Engineer: The target is a PadR family transcriptional regulator from Thermoprotei, possibly just one domain of it: MAYQRLVKKMTIENLWMYILRLLVEKPMYGGEIIQALRERFGIKSAAVTIYVVLYRMEREGLIKKVKEDKKRGKRDGRAYYKPTIKGIKTLEQGLEFIKSTYMKLQVGEKDVNEIQR

The starting design is a 67-residue minibinder: QRERDERLMREQFRAMAADLREQGGPDPDFVRKVIGMMAYLYRAFKNGEITADEAFQRLEEYVEALQ

A model of the two together, with the target as the first chain:
């Protein structure tokens, strides 16, 4: 179905936008990102998929790892992520593309009038 | 670099394994199988048989096949 294919393309196949959106708010590790994708965006994805996307985003220079000292408990070596300047600019570029596409695809009164002919 | 790719892969596989053990996945067999596959793919990368990108691609495909 065309609509369902669009949703998949805009979410599962482009998780980088949603991940960057989350990370501009605060540093997160992979488990937090998985949970936030589900809670904030309704995106359910396998943990492996999210970690593969994070690897690719880091290779592309969109995010970087930072060490969270501490915290507490026995979690050591946890990888927290932050956006880079390139990542933020890339997100802005993607959002502008989405906005422009939406404006170009809107059905206007002229189009409705033609249908009613 | 290969050395950077090795470090990134090791860190990512370790983080993934920790989260899988903590969260438990769908069942214990799933977690064990995925961690085992990660260990195999990391060794194949270290042996020069596959690239880091190939390792991550094969892992993703393997997980999809388990579901």
């Amino acid at each position: 179905m065309a609509y369902q294919r669009l949703v998949k393309k805009m979410t599962i196949e482009n998780l980088w936008m949603y991940i960057l959106r989350l990370l501009v708010e605060k540093p997160m590790y992979g488990g937090e990102i998985i949970q936030a994708l589900r809670e904030r965006f309704g995106i359910k994805s396998a943990a492996v998929t999210i970690y593969v996307v994070l690897y690719r985003m880091e290779r592309e220079g969109l995010i970087k790892k930072v060490k969270e000292d501490k915290k507490r408990g026995k979690r050591d070596g946890r990888a927290y992520y932050k956006p880079t300047i390139k990542g933020i600019k890339t997100l802005e570029q993607g959002l502008e593309f989405i906005k422009s596409t939406y404006m170009k695809l809107q059905v206007g009164e002229k189009d409705v009038n033609e249908i009613q002919r | 670099q290969r050395e950077r790719d090795e470090r990134l892969m090791r860190e990512q596989f370790r983080a993934m394994a920790a989260d899988l053990r903590e969260q438990g996945g769908p069942d214990p067999d799933f977690v064990r199988k995925v961690i085992g596959m990660m260990a195999y793919l990391y060794r194949a990368f270290k042996n020069g048989e596959i690239t880091a990108d190939e390792a991550f691609q094969r892992l993703e495909e393997y997980v999809e096949a388990l579901q």

Where do they meet?

Analyst: Binder helices 1 and 3 lie against a target helix bearing V48, Y51, V52, Y55, E58 and R59, with target K65, R78 and Y81 nearby. All structures and binding outcomes here are computed, not measured. Each variant is made from the best design so far and compared with it.

Engineer: In which direction do L8→K, E60→V and V63→W together push predicted binding?

Analyst: Downward. Binder L8 rests on target Y55 and E58, E60 on target V52, and V63 on target V48. The variant has no reliable pose, so the responsible edit is unclear.

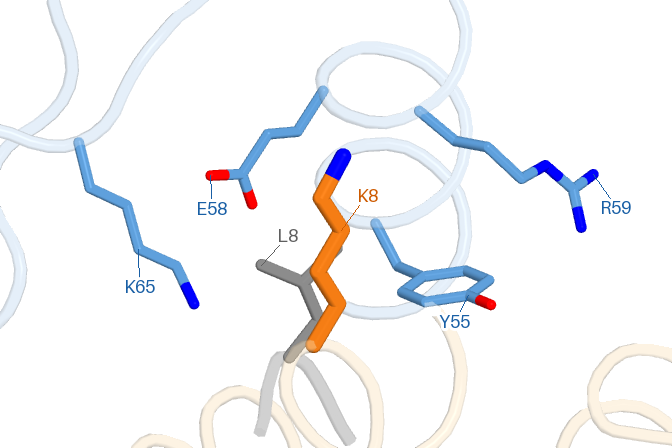
L8→K near target Y55 and E58, with the old side chain gray, the new one orange and target residues blue. Here and below, any dashes link polar atoms that lie close in one sampled model; the text goes by what most predictions agree on, which may be fewer bonds.

Engineer: After A15→E and A52→E, is the binder predicted to bind more or less avidly?

Analyst: Less avidly, it seems. The alanines graze target Y51 and Y55, respectively. Charged glutamates may fit poorly against those rings, though no dependable pose emerges to confirm it.

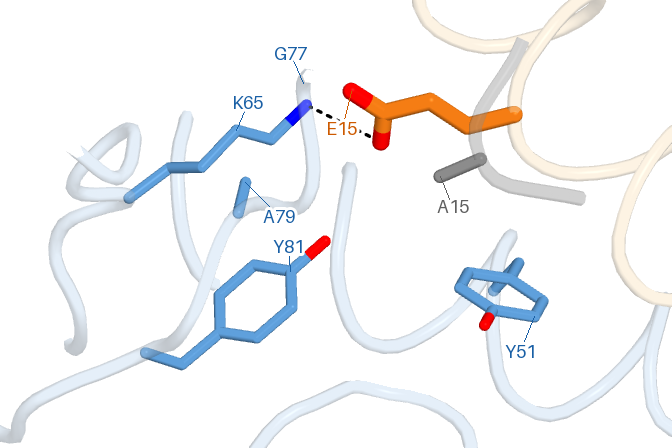
A15→E near target Y51, K65 and Y81.

Engineer: Might the variant with Q12→M and M16→Q bind more poorly?

Analyst: Yes, poorer binding is expected. Binder Q12 hydrogen-bonds to target Y81 and the Y51 backbone, while M16 covers target V48 and Y51. Placing a polar amide on that greasy patch could be costly, but the edits come together and the pose is uncertain.

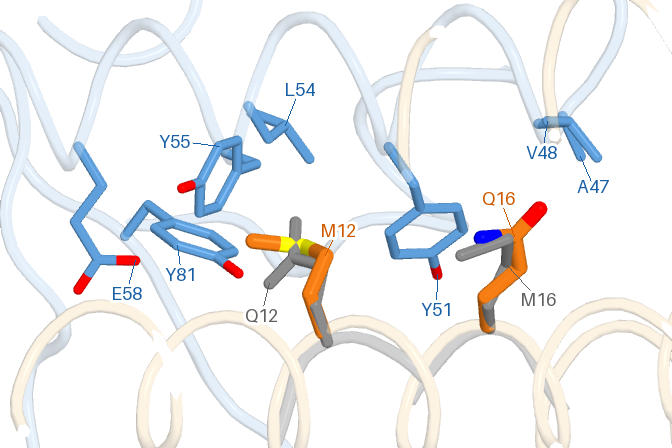
Q12→M and M16→Q near target V48, Y51 and Y81.

Engineer: Is modelled binding worse or better with Q12→S and A18→L?

Analyst: Better, and both are carried forward. Serine gives up the glutamine's hydrogen bonds, and leucine newly brushes target D76, G77 and R78. Binder A15 now settles on target Y51, and D19 on target Y29. A smaller residue 12 may let helix 1 sit closer, though neither edit is isolated.

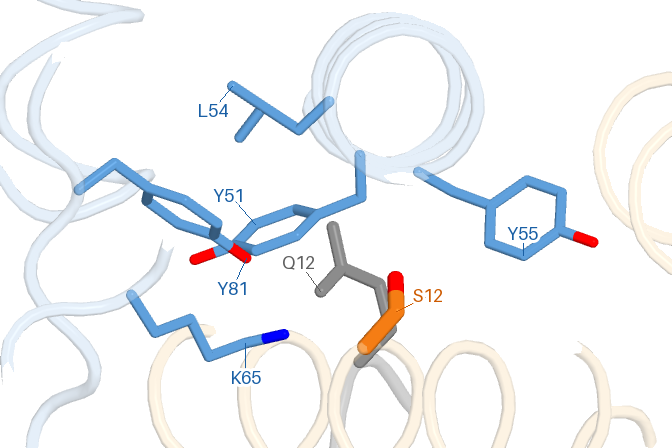
Q12→S near target Y51, Y55 and Y81.

Engineer: Which way does E11→A move predicted binding?

Analyst: Nowhere much, so E11 stays. Alanine still touches target K65 but loses the salt bridge to it. It also removes a negative charge near target E58, so the effects may cancel.

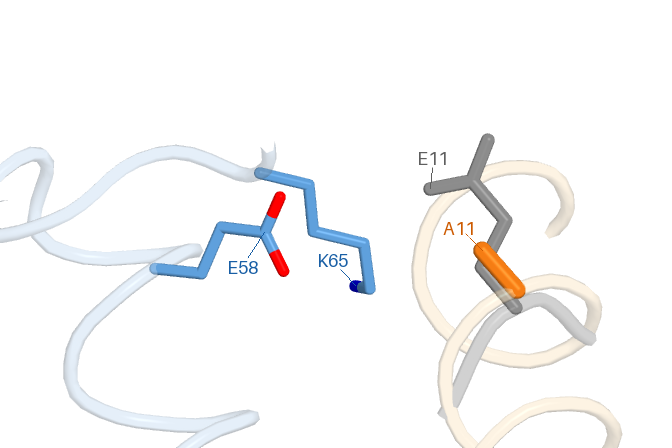
E11→A near target E58 and K65.

Engineer: After E22→D, is modelled binding more or less avid?

Analyst: Apparently neither, and E22 remains. The shorter acid keeps the salt bridge to target R78 and adds one to R75. Exposed ion pairs often yield little, because water competes for them.

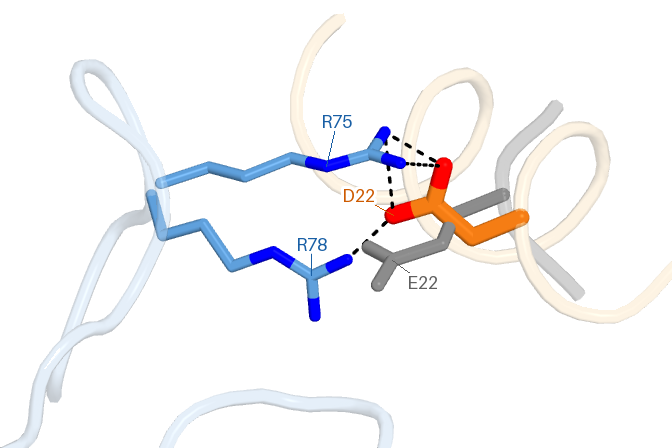
E22→D near target R75 and R78.

Engineer: Might E22→L with D53→L be expected to weaken binding?

Analyst: No; it should be similar, and neither is kept. Salt bridges to target R78 and R59 give way to glancing contacts. Binder D19 loses its packing on target Y29 and Y51, while D5 gains packing on target R59. Neither bridge appears indispensable.

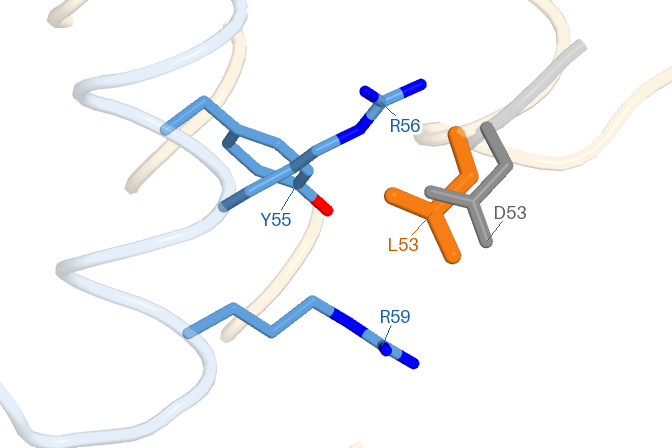
D53→L near target Y55, R56 and R59.

Engineer: Is predicted binding worse or better with L18→P, D19→H and A52→R?

Analyst: Far worse, with no trustworthy pose. Binder D19 has much to lose: hydrogen bonds to target Y51 and the G31 backbone, and a salt bridge to target R78. Proline could also disrupt helix 1, and arginine could crowd target Y55.

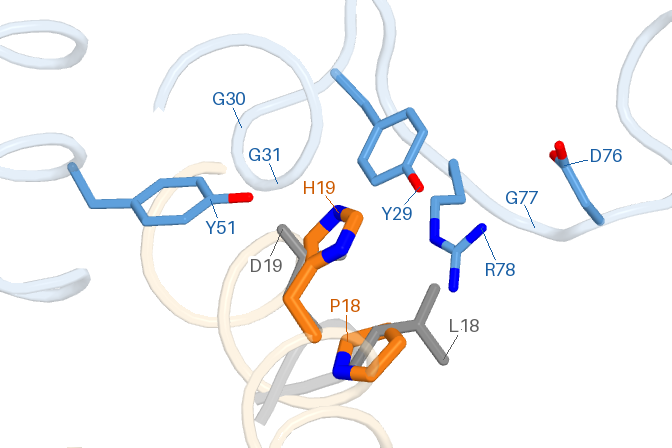
D19→H and L18→P, laid onto the earlier design's pose, near target G31, Y51 and R78.

Engineer: In which direction does D5→E push computed binding?

Analyst: Upward, so it is adopted. Either acid only skims target Y55 and R59, and binder E60 gains contact with target V48. The contacts offer little explanation; glutamate's greater preference for helices may help.

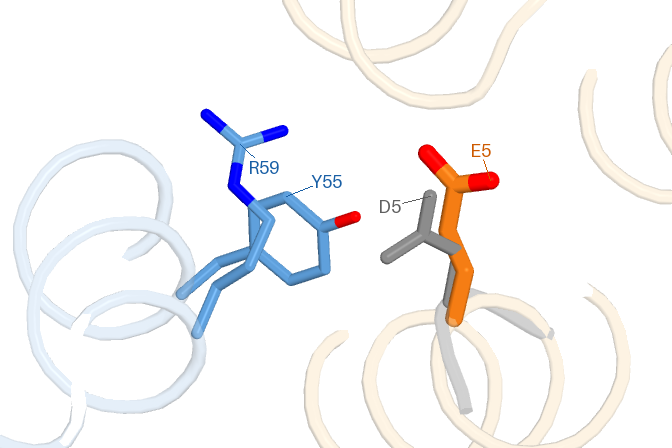
D5→E near target Y55 and R59.

Engineer: After E60→H, should the binder hold on more or less avidly?

Analyst: Less avidly, the prediction says. Histidine keeps the hydrogen bond to target T49 and the contact with V48, but its packing moves from V52 to T49. The rigid ring may fit less well.

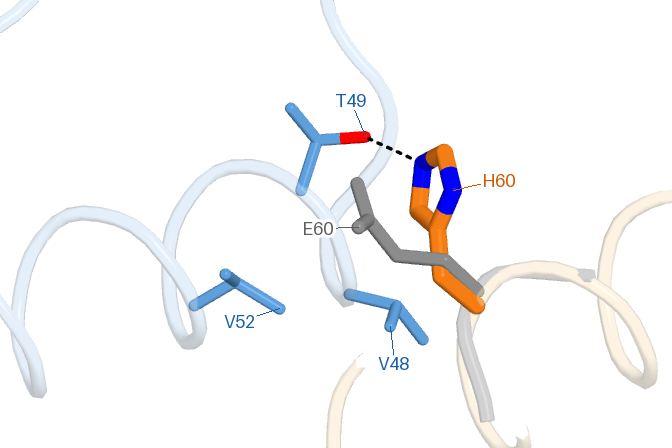
E60→H near target V48, T49 and V52.

Engineer: Might the D53→I variant bind more poorly?

Analyst: Yes, that is the prediction. Isoleucine trades the salt bridge to target R59 for packing on Y55. Binder L8 also loses contact with target R59, and E60 with target V52. Leucine was tolerated here in a different combination, so isoleucine's branched shape may matter beyond the lost charge.

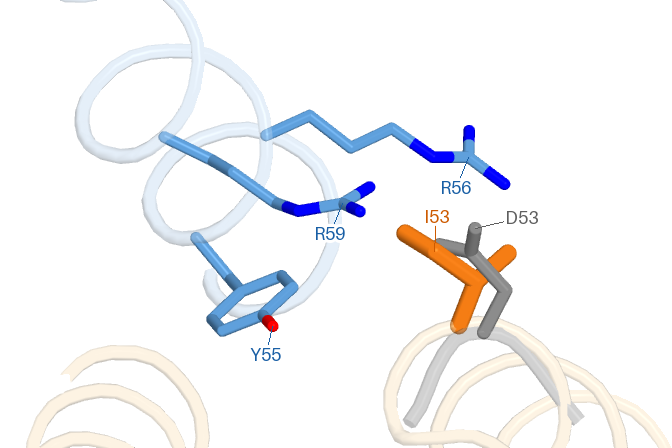
D53→I near target Y55, R56 and R59.

Engineer: Is modelled binding worse or better with E11→M, F56→V and V63→L?

Analyst: Much worse. The pose shifts, and binder R4 loses its hydrogen bonds to the backbone of target E58 and R59. Methionine drops the bridge to target K65, while leucine stays on target V48. Binder F56 spans target V52 and Y55, but valine reaches only Y55. That lost coverage is a plausible cause, though not an isolated one.

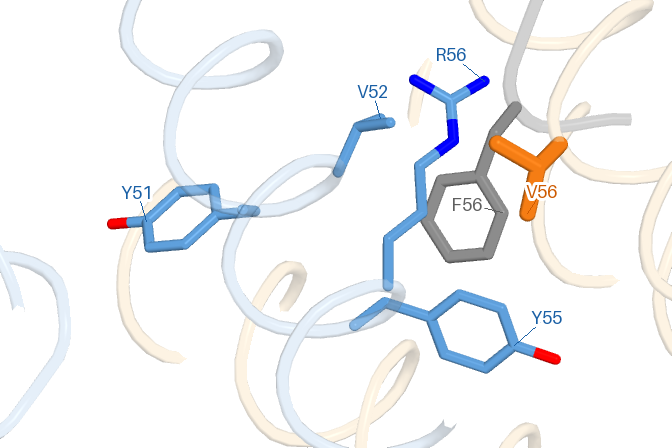
F56→V near target V52 and Y55.

Engineer: Where do M9→E and A52→L send predicted binding?

Analyst: Steeply downward, and no convincing pose remains. Both binder positions adjoin target Y55, M9 loosely and A52 snugly. Charge or extra bulk beside that ring may be unwelcome.

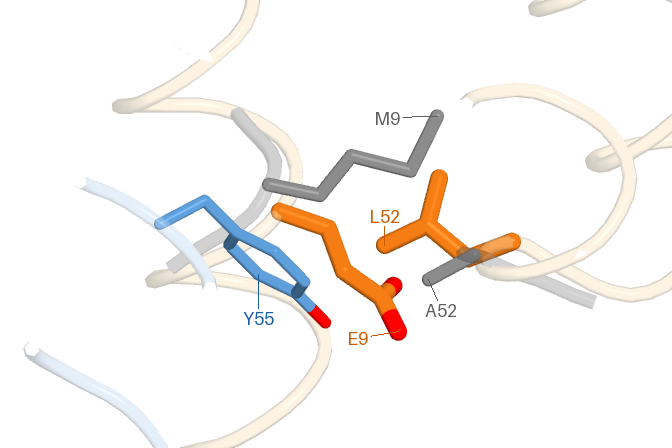
A52→L and M9→E near target Y55.

Engineer: After V63→S, is binding expected to be more or less avid?

Analyst: More avid, and the serine joins the best design so far. It contacts target V48 just as valine does, while binder E60 leaves V48. The contacts don't account for the gain.

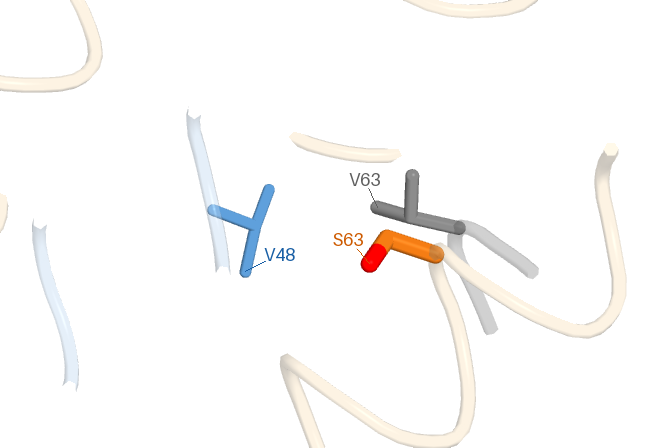
V63→S near target V48.

Engineer: Might L8→H be expected to weaken binding?

Analyst: Yes, greatly. Histidine still lies on target Y55 and E58 and even adds hydrogen bonds to E58 and K65, but binder R4 loses its bond to the target E58 backbone. The new bonds may not repay the cost of burying a polar ring.

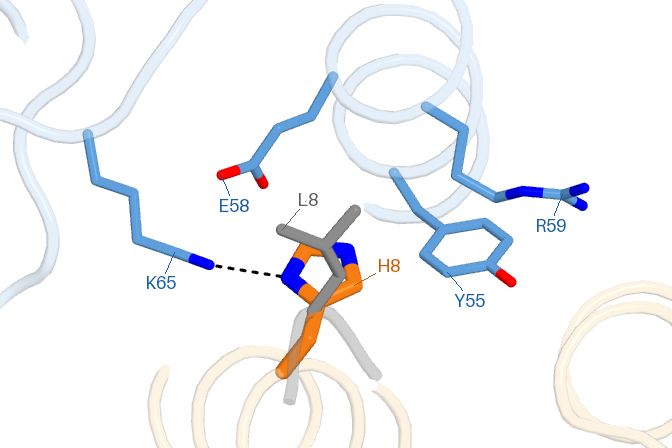
L8→H near target Y55, E58 and K65.

Engineer: Is predicted binding worse or better with E60→L?

Analyst: Neither, so E60 stays. Leucine touches target T49 but gives up the hydrogen bond to it and the packing on V52. Neither contact seems essential, so losing V52 cannot alone explain the histidine result.

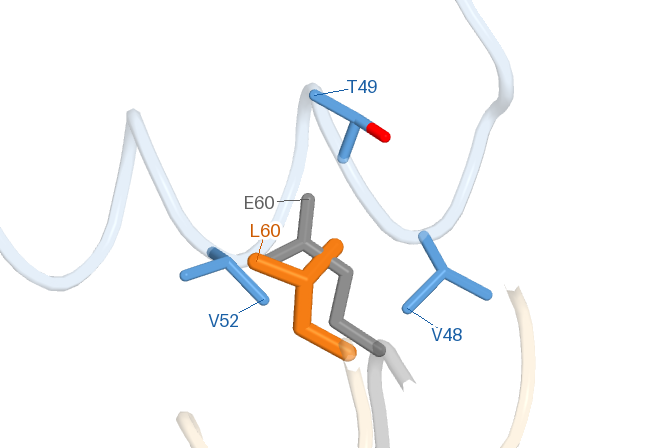
E60→L near target V48, T49 and V52.

Engineer: In which direction do Q1→S, M16→L and Q23→M push computed binding?

Analyst: Upward, and all are kept. Binder residue 1 has no stable target contact either way. L16 retains target V48 and Y51 and adds A47. M23 rests on target I34, whereas glutamine only brushes Y29 and G31. Wider nonpolar contact probably helps, though no single edit can take the credit.

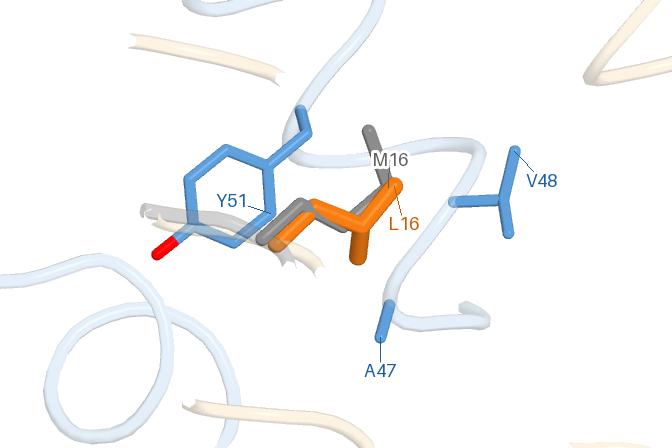
M16→L near target A47, V48 and Y51.

Engineer: Which design is best overall?

Analyst: This one, carrying Q1→S, D5→E, Q12→S, M16→L, A18→L, Q23→M and V63→S: SREREERLMRESFRALALDLREMGGPDPDFVRKVIGMMAYLYRAFKNGEITADEAFQRLEEYSEALQ

It is predicted to bind far better than the start, with a confidently modelled interface.

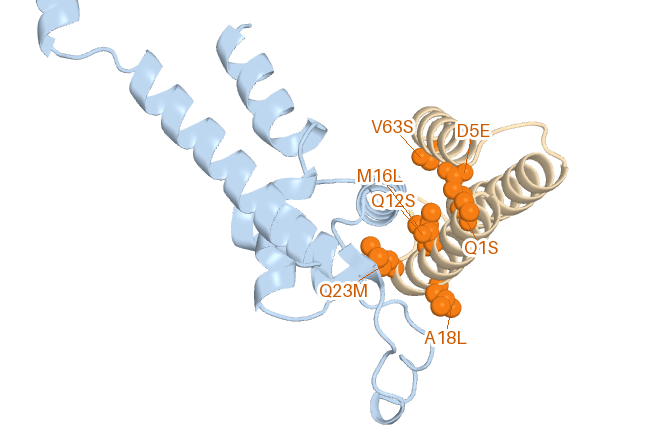
The final complex, with the target pale blue, the binder pale orange and side chains that differ from the start as orange spheres.

Engineer: What does this target want from a binder?

Analyst: The predictions favor nonpolar cover for its exposed helix: binder L8 on target Y55 and E58, L16 on target A47, V48 and Y51, and aromatic F56 on target V52 and Y55. Binder L59 also meets target V48, and M23 extends the cover to target I34. Small side chains appear to suit binder positions 12, 15, 52 and 63, though only 63 is changed alone.

Binder D19 supplies a polar network with target G31, Y51 and R78, and glutamate is preferred over aspartate at binder position 5. The salt bridges from binder E11 and E22 look negotiable.

The predictions argue against histidine at binder positions 8 and 60 and isoleucine at 53. From combined edits alone, they also caution against enlarging A15 or A52, shrinking F56 or putting proline in helix 1. Extra hydrogen bonds or salt bridges do not by themselves promise better predicted binding.